# Shaping a nanobody's interface with a DUF7674 protein

The starting design is a nanobody (VHH) whose three binding loops rest against a largely helical surface of its target, a DUF7674 domain-containing protein from Gemmatimonadota.

Target sequence, possibly a single domain of that protein: MSSFLESTLLSSCPDLRESWQAHRRSFGPGEEPDDQMLLDAVRRHVLGLLAAGRAAEFSRFARALERLIGEADPILYDLLREGLLRPLARDVREAGVEPSCVAPYLGARTSLAWPKEP

Starting nanobody: QVQLQESGGGLVQPGGSLRLSCAASGLTFIIYAMGWFRQAPGKEREFVAMIDTILGRTDYADSVKGRFTISRDNGKNTVYLQMDSLKPEDTAVYYCAAMGNPFTDPRLARGYDSWGQGTQVTVSS

Structure prediction before any mutation:
Amino acid sequence: MSSFLESTLLSSCPDLRESWQAHRRSFGPGEEPDDQMLLDAVRRHVLGLLAAGRAAEFSRFARALERLIGEADPILYDLLREGLLRPLARDVREAGVEPSCVAPYLGARTSLAWPKEP
Amino acid sequence: QVQLQESGGGLVQPGGSLRLSCAASGLTFIIYAMGWFRQAPGKEREFVAMIDTILGRTDYADSVKGRFTISRDNGKNTVYLQMDSLKPEDTAVYYCAAMGNPFTDPRLARGYDSWGQGTQVTVSS
Repeated sequence: MSSFLESTLLSSCPDLRESWQAHRRSFGPGEEPDDQMLLDAVRRHVLGLLAAGRAAEFSRFARALERLIGEADPILYDLLREGLLRPLARDVREAGVEPSCVAPYLGARTSLAWPKEP
Repeated sequence: QVQLQESGGGLVQPGGSLRLSCAASGLTFIIYAMGWFRQAPGKEREFVAMIDTILGRTDYADSVKGRFTISRDNGKNTVYLQMDSLKPEDTAVYYCAAMGNPFTDPRLARGYDSWGQGTQVTVSS
């Protein structure tokens, strides 16, 4: 698990910190979270924020995402694009979330990386 | 925090149908999934069905696929389990559960942090 990825995402989604700690406490010896597991949970959370109209919280996430993309090496960038942005864009469309609830909050680098079509 | 109340259990003939309901109250945070589990006497609690509360995607245990249907209302307050073509093997206490932690697996009982008291379903032989 990349500590930059984890710390940045959990800082931007503080409601997830307690859930993350509870999740880690539930692990047995052979069970370790990986980067994709974190991205999947963040995606579920962010989609929930959008569905609930919690725009300020989504905006905080979007600012953190912009920082991650801007500082990402090629491996992290690909992980973010394929493991988070692409599935999130798909879920946003499937949930019927209006583009106006998402697009205005995305920074320039995130907007460029955001898939136009899934 | 989240309170879950099941209803709709009862006695039914083989081949019959029942509809279980689960009402959720006390919501203070996002619920990511709701599920139904069942426990027969002397057996482990087993997964029956789950629904993603935002996208509405569903998943089922192989033993009930095609016979049971999970659904919920748009208000996120009530989840239903329509049980058709019931068999004696479906006899169990059915539990409703809610997942407030997005890091967990919705097919596993340990992935759920809120549980109802259960409702008995008996399919007479």

Residues are numbered sequentially along each chain, not by an antibody scheme. All structures and binding outcomes here are computational estimates, and none has been measured.

In CDR1, I30 lies against target G48 and L49, and Y32 against target R44 and H45. In CDR2, I54 and L55 meet target L47, while R57 reaches an acidic patch. CDR3 sets N101, P102 and F103 onto the surface around target S19 and A41. Each candidate is built from and compared with the current lead, initially this design.

## The CDR3 contact patch and its flanks

The first candidate is I30S+N101I. In the lead, I30 rests on target G48 and L49, and N101 on target S19. Predicted engagement of the target wanes. S30 makes no lasting contact, while I101 spreads over target S19, W20, H23 and A41. Nearby, P102 loses target L16 and its backbone hydrogen bond to R44, and F103 loses target L38. The added packing apparently fails to offset these losses, though this pair alone cannot apportion the blame.

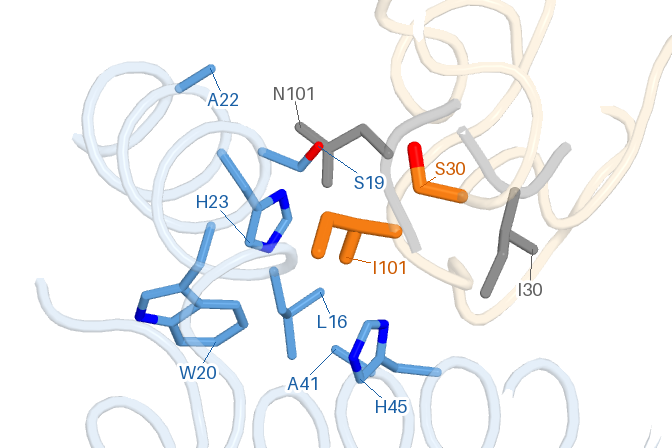
I30S+N101I near target S19, W20, H23 and A41, with old side chains in gray, new ones in orange and target residues in blue. Here and below, any dashes link polar atoms that lie close in one sampled model; the description keeps to bonds found in a majority of the models.

F103E replaces a ring that nestles among target S19, W20, H23, L38 and A41. On a first reading of the prediction, it seems to hurt binding badly. No reliable bound arrangement emerges. Glutamate is costly to remove from water and probably cannot stand in for a broad nonpolar ring here.

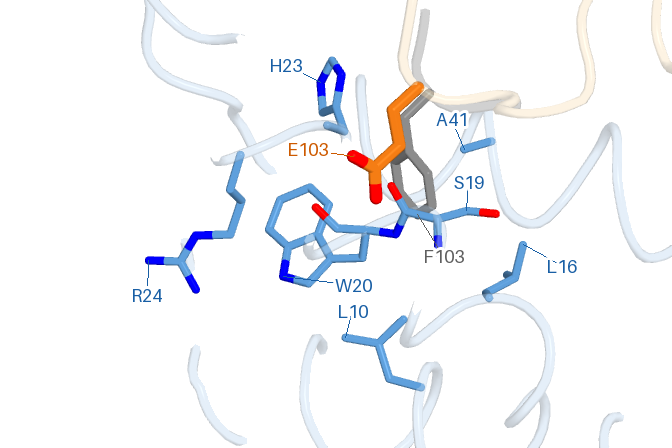
F103E laid onto the lead's pose, with target L16, S19, W20, H23 and A41.

N101L changes the asparagine that touches target S19. Following this substitution, the modelled complex is far less stable. The binder cannot be placed with confidence, so no contacts are available to explain the size of the loss.

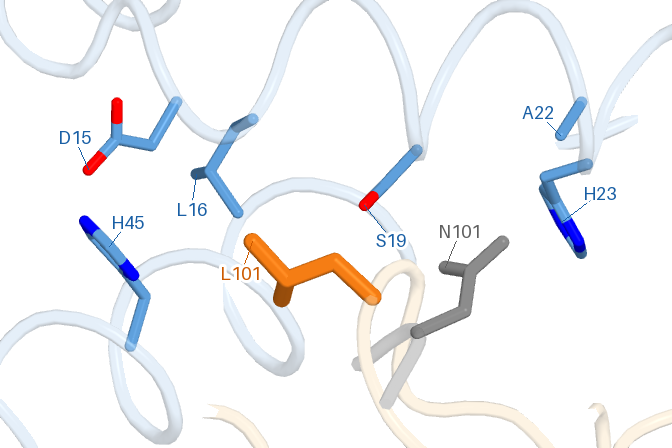
N101L laid onto the lead's pose, near target D15, S19 and H23.

P102Y alters the proline that fits against target L16, A41 and R44 and shares a backbone hydrogen bond with R44. The result is predicted to be a looser binder than the current lead. Its pose is uncertain. Tyrosine is much larger and lacks proline's backbone restraint, and either difference could unsettle the loop.

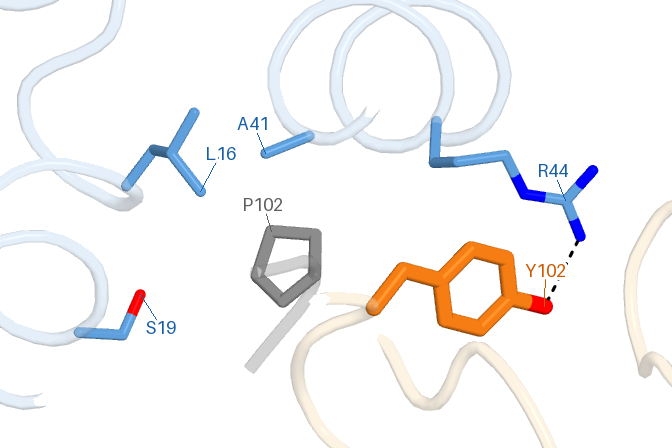
P102Y beside target L16, S19, A41 and R44.

P102N puts a smaller, polar residue in place of the same proline, beside target L16, A41 and R44. The computed verdict is an impaired binder. N102 only grazes target R44, and F103 loses target L38. With both replacements faring worse, proline's compact, rigid ring seems to be what suits this site.

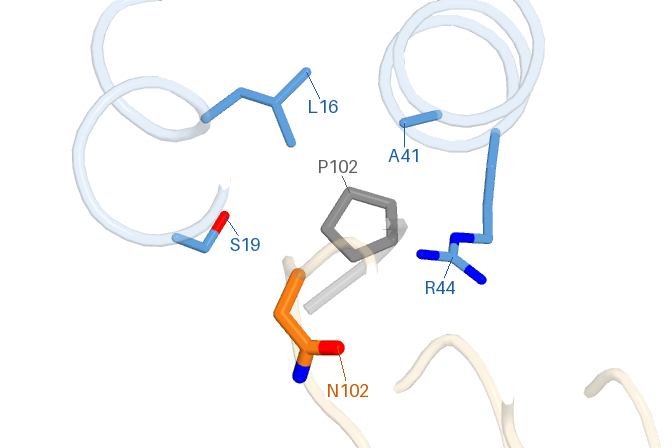
P102N beside target L16, S19, A41 and R44.

## CDR1 and the charged edge of CDR2

I30S+R57S changes two loops. I30 covers target G48 and L49, while R57 forms salt bridges with target D91 and E94, close to the like-charged R90. Predicted engagement falls sharply. The variant finds no dependable pose. Any relief of charge repulsion is presumably outweighed by lost packing and salt bridges, but neither substitution is tested alone.

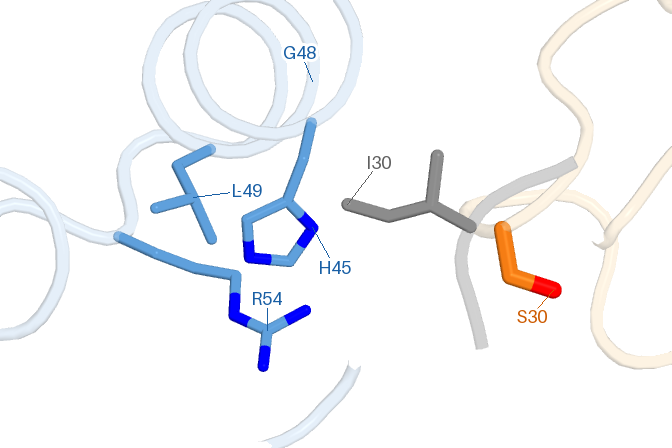
The I30S site of this pair, with target H45, G48, L49 and R54.

I30M+Y32S replaces the isoleucine over target G48 and L49 together with the tyrosine that leans on target R44 and H45 and hydrogen-bonds to the latter. In the model, the pair seems to hurt binding severely. The binder's placement is unresolved. A more flexible side chain at 30, the exchange of a ring for a small neutral group at 32, or both could be responsible.

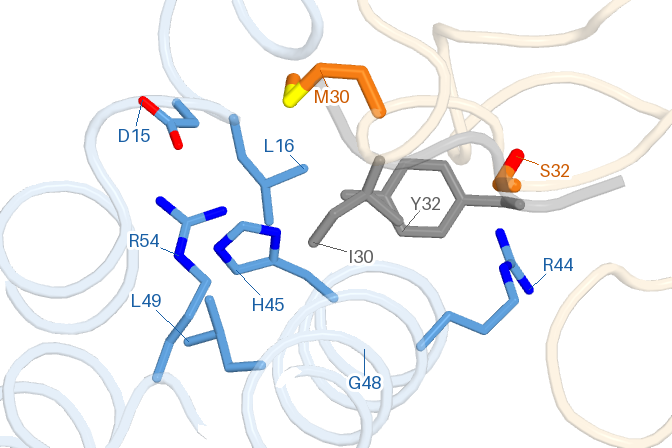
I30M+Y32S with target R44, H45, G48 and L49.

## Along CDR3

R110V changes a binder residue that has no persistent contact with the target. The predicted complex is about equally stable, and the substitution is not kept. Valine makes no steady contact either, consistent with a position outside the interface.

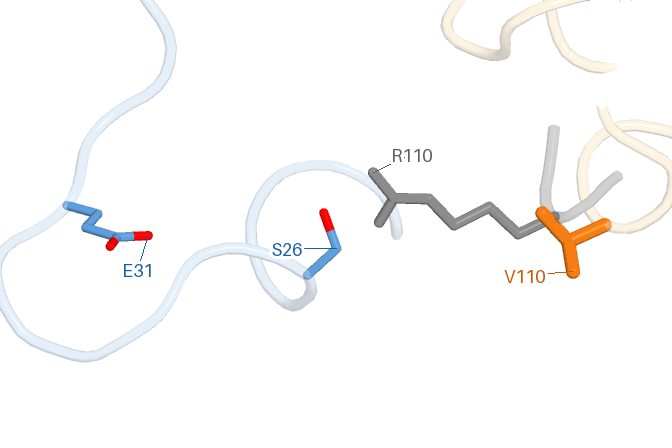
R110V with target S26 and E31.

F103N returns to the ring held among target S19, W20, H23, L38 and A41. It is expected to make the nanobody a far looser binder. Again there is no trustworthy pose. Because neutral asparagine suffers as glutamate does, loss of the large hydrophobic ring is a likelier cause than charge alone.

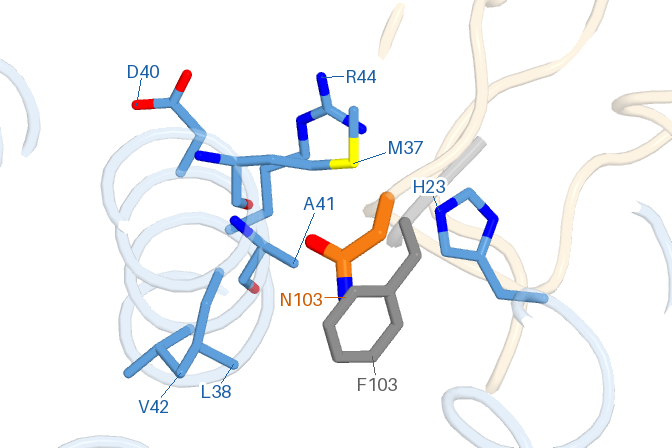
F103N laid onto the lead's pose, with target H23, M37, L38 and A41.

T104A shortens a threonine that only brushes target R44. The prediction this time is an impaired binder. No clear pose is found, and so faint an original contact hardly explains the result. Threonine's branched side chain may help hold the loop's shape.

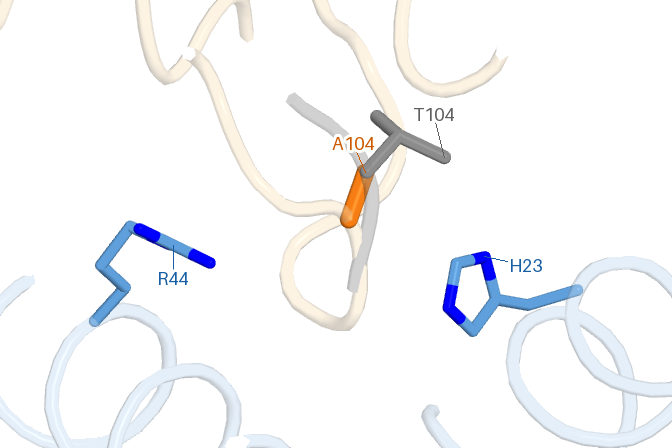
T104A with target H23 and R44.

N101I, now on its own, replaces the asparagine next to target S19. Modelled engagement persists essentially unchanged, and the lead keeps N101. I101 just skims target S19, while I54 gains target A51 and F103 loses target L38. This points to I30S, alone or in combination, as the first candidate's liability. The contacts do not reveal why isoleucine is tolerated where leucine is not.

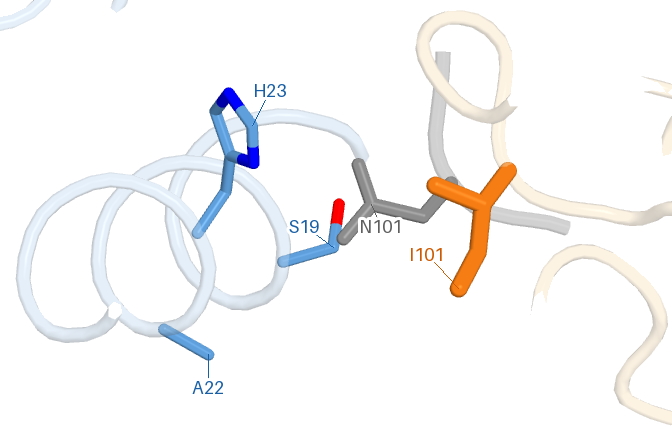
N101I beside target S19, A22 and H23.

T104Y places an aromatic ring where threonine lightly touches target R44. It seems binding-neutral in the prediction and is not carried forward. Y104 lies against target H23, so an added contact need not bring a gain. Perhaps threonine and tyrosine both give the loop support that alanine cannot.

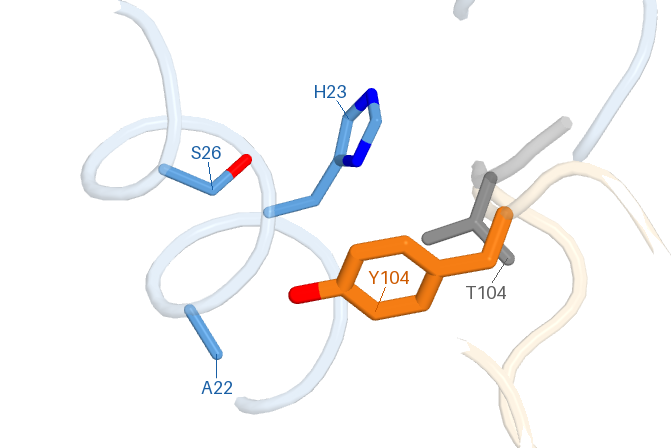
T104Y beside target A22, H23 and S26.

G100T+R110S changes a glycine in marginal contact with target S19 and an arginine with no regular target partner. Following these substitutions, the computed complex is more stable, and this candidate becomes the current lead. Neither new residue touches the target consistently, so contacts do not explain the gain. Threonine might restrict a loop that glycine leaves flexible, but neither substitution can be credited separately.

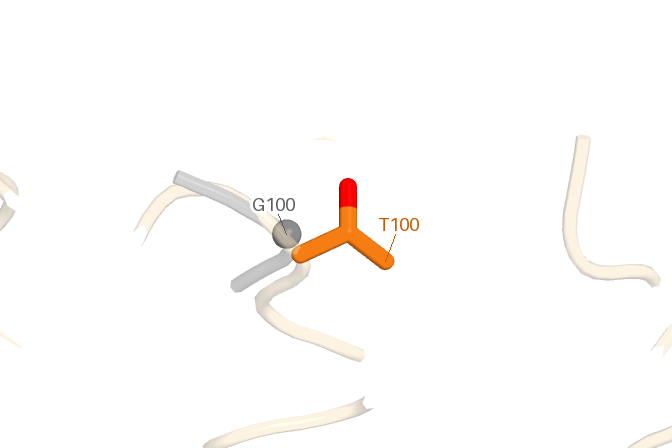
The G100T site of this pair, with no target residue close enough to be drawn.

## Around target R44 and L47

Y32D, made on the lead carrying T100 and S110, replaces the tyrosine that lies along target R44 and H45 and hydrogen-bonds to H45. The nanobody is predicted to become a tighter binder, and it takes over as the current lead. D32 forms a salt bridge and a backbone hydrogen bond with target R44. Binder D52 also pairs with that arginine, I54 settles against it, and F29 meets target D15. In exchange, L55 loses target E94 and A95, and R57 loses its salt bridge to target D91. The interface appears to regroup around R44, whose positive charge now has two acidic partners. The serine tried earlier at 32 could offer no such pairing.

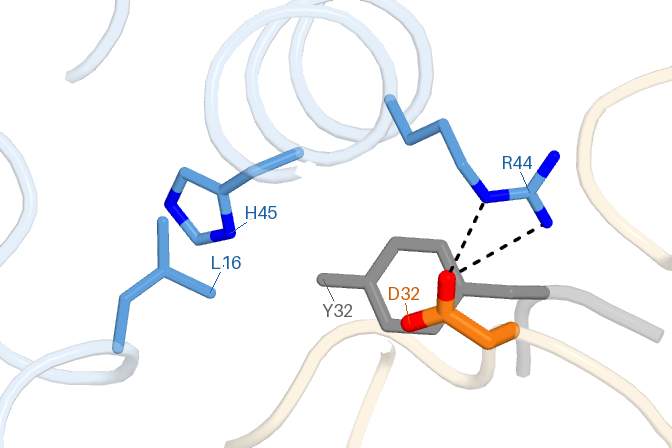
Y32D with target L16, R44 and H45.

D32E adds a methylene group to the acid that holds target R44 through a salt bridge and a backbone hydrogen bond. The computed verdict is an improved binder, which becomes the current lead. E32 keeps both interactions, so the contacts show no obvious cause. Its longer reach may let the charges meet with less strain.

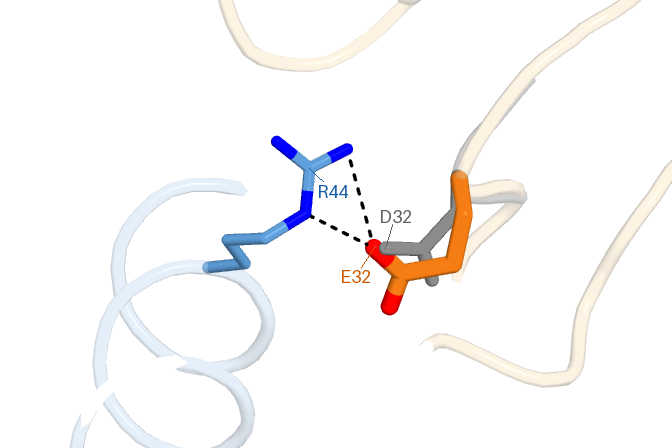
D32E with target R44.

L55W enlarges a leucine that now makes only glancing contact with target R44, L47 and D91. Predicted engagement drops steeply, and the lead retains L55. No convincing bound pose emerges. Tryptophan may be too bulky for this edge, since light contact does not guarantee spare room.

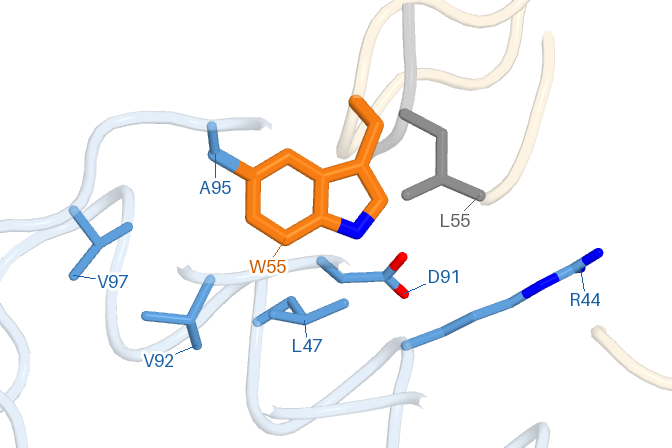
L55W among target R44, L47, D91 and A95.

## The interface as a whole

The best design is the D32E candidate, which differs from the start by Y32E+G100T+R110S. Its predicted binding is far better than the starting design's, and its interface is modelled with confidence.

Final nanobody: QVQLQESGGGLVQPGGSLRLSCAASGLTFIIEAMGWFRQAPGKEREFVAMIDTILGRTDYADSVKGRFTISRDNGKNTVYLQMDSLKPEDTAVYYCAAMTNPFTDPRLASGYDSWGQGTQVTVSS

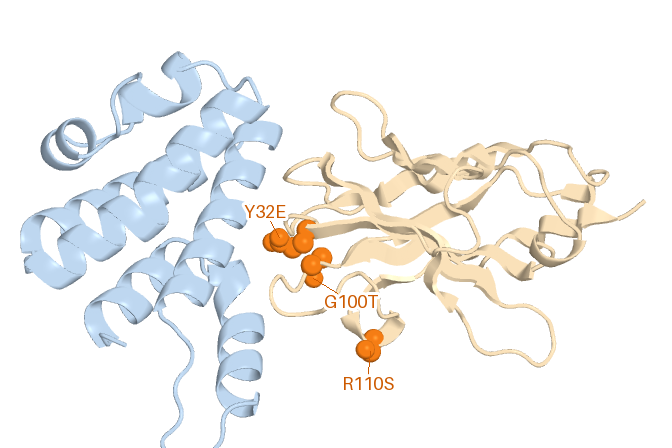
The whole final complex, with the target in pale blue, the binder in pale orange and side chains that differ from the start as orange spheres.

The predictions favor a binder that surrounds target R44 with acidic side chains: one at position 32, preferably glutamate, and aspartate at 52. Nonpolar I54 supports them by resting on target R44 and L47. In CDR3, they favor proline at 102 against target L16 and A41, and a large hydrophobic ring at 103 against target S19, W20, H23 and A41. CDR1 adds F29 on target D15, a backbone hydrogen bond between T28 and target R54, and I30 over target G48 and L49. That isoleucine looks worth keeping, although it is only ever changed alongside another residue.

The same predictions argue against polar or acidic replacements for binder F103, tyrosine or asparagine at 102, leucine at 101, alanine at 104 and tryptophan at 55. They favor keeping T100 and S110 as a pair, even though neither holds the target directly.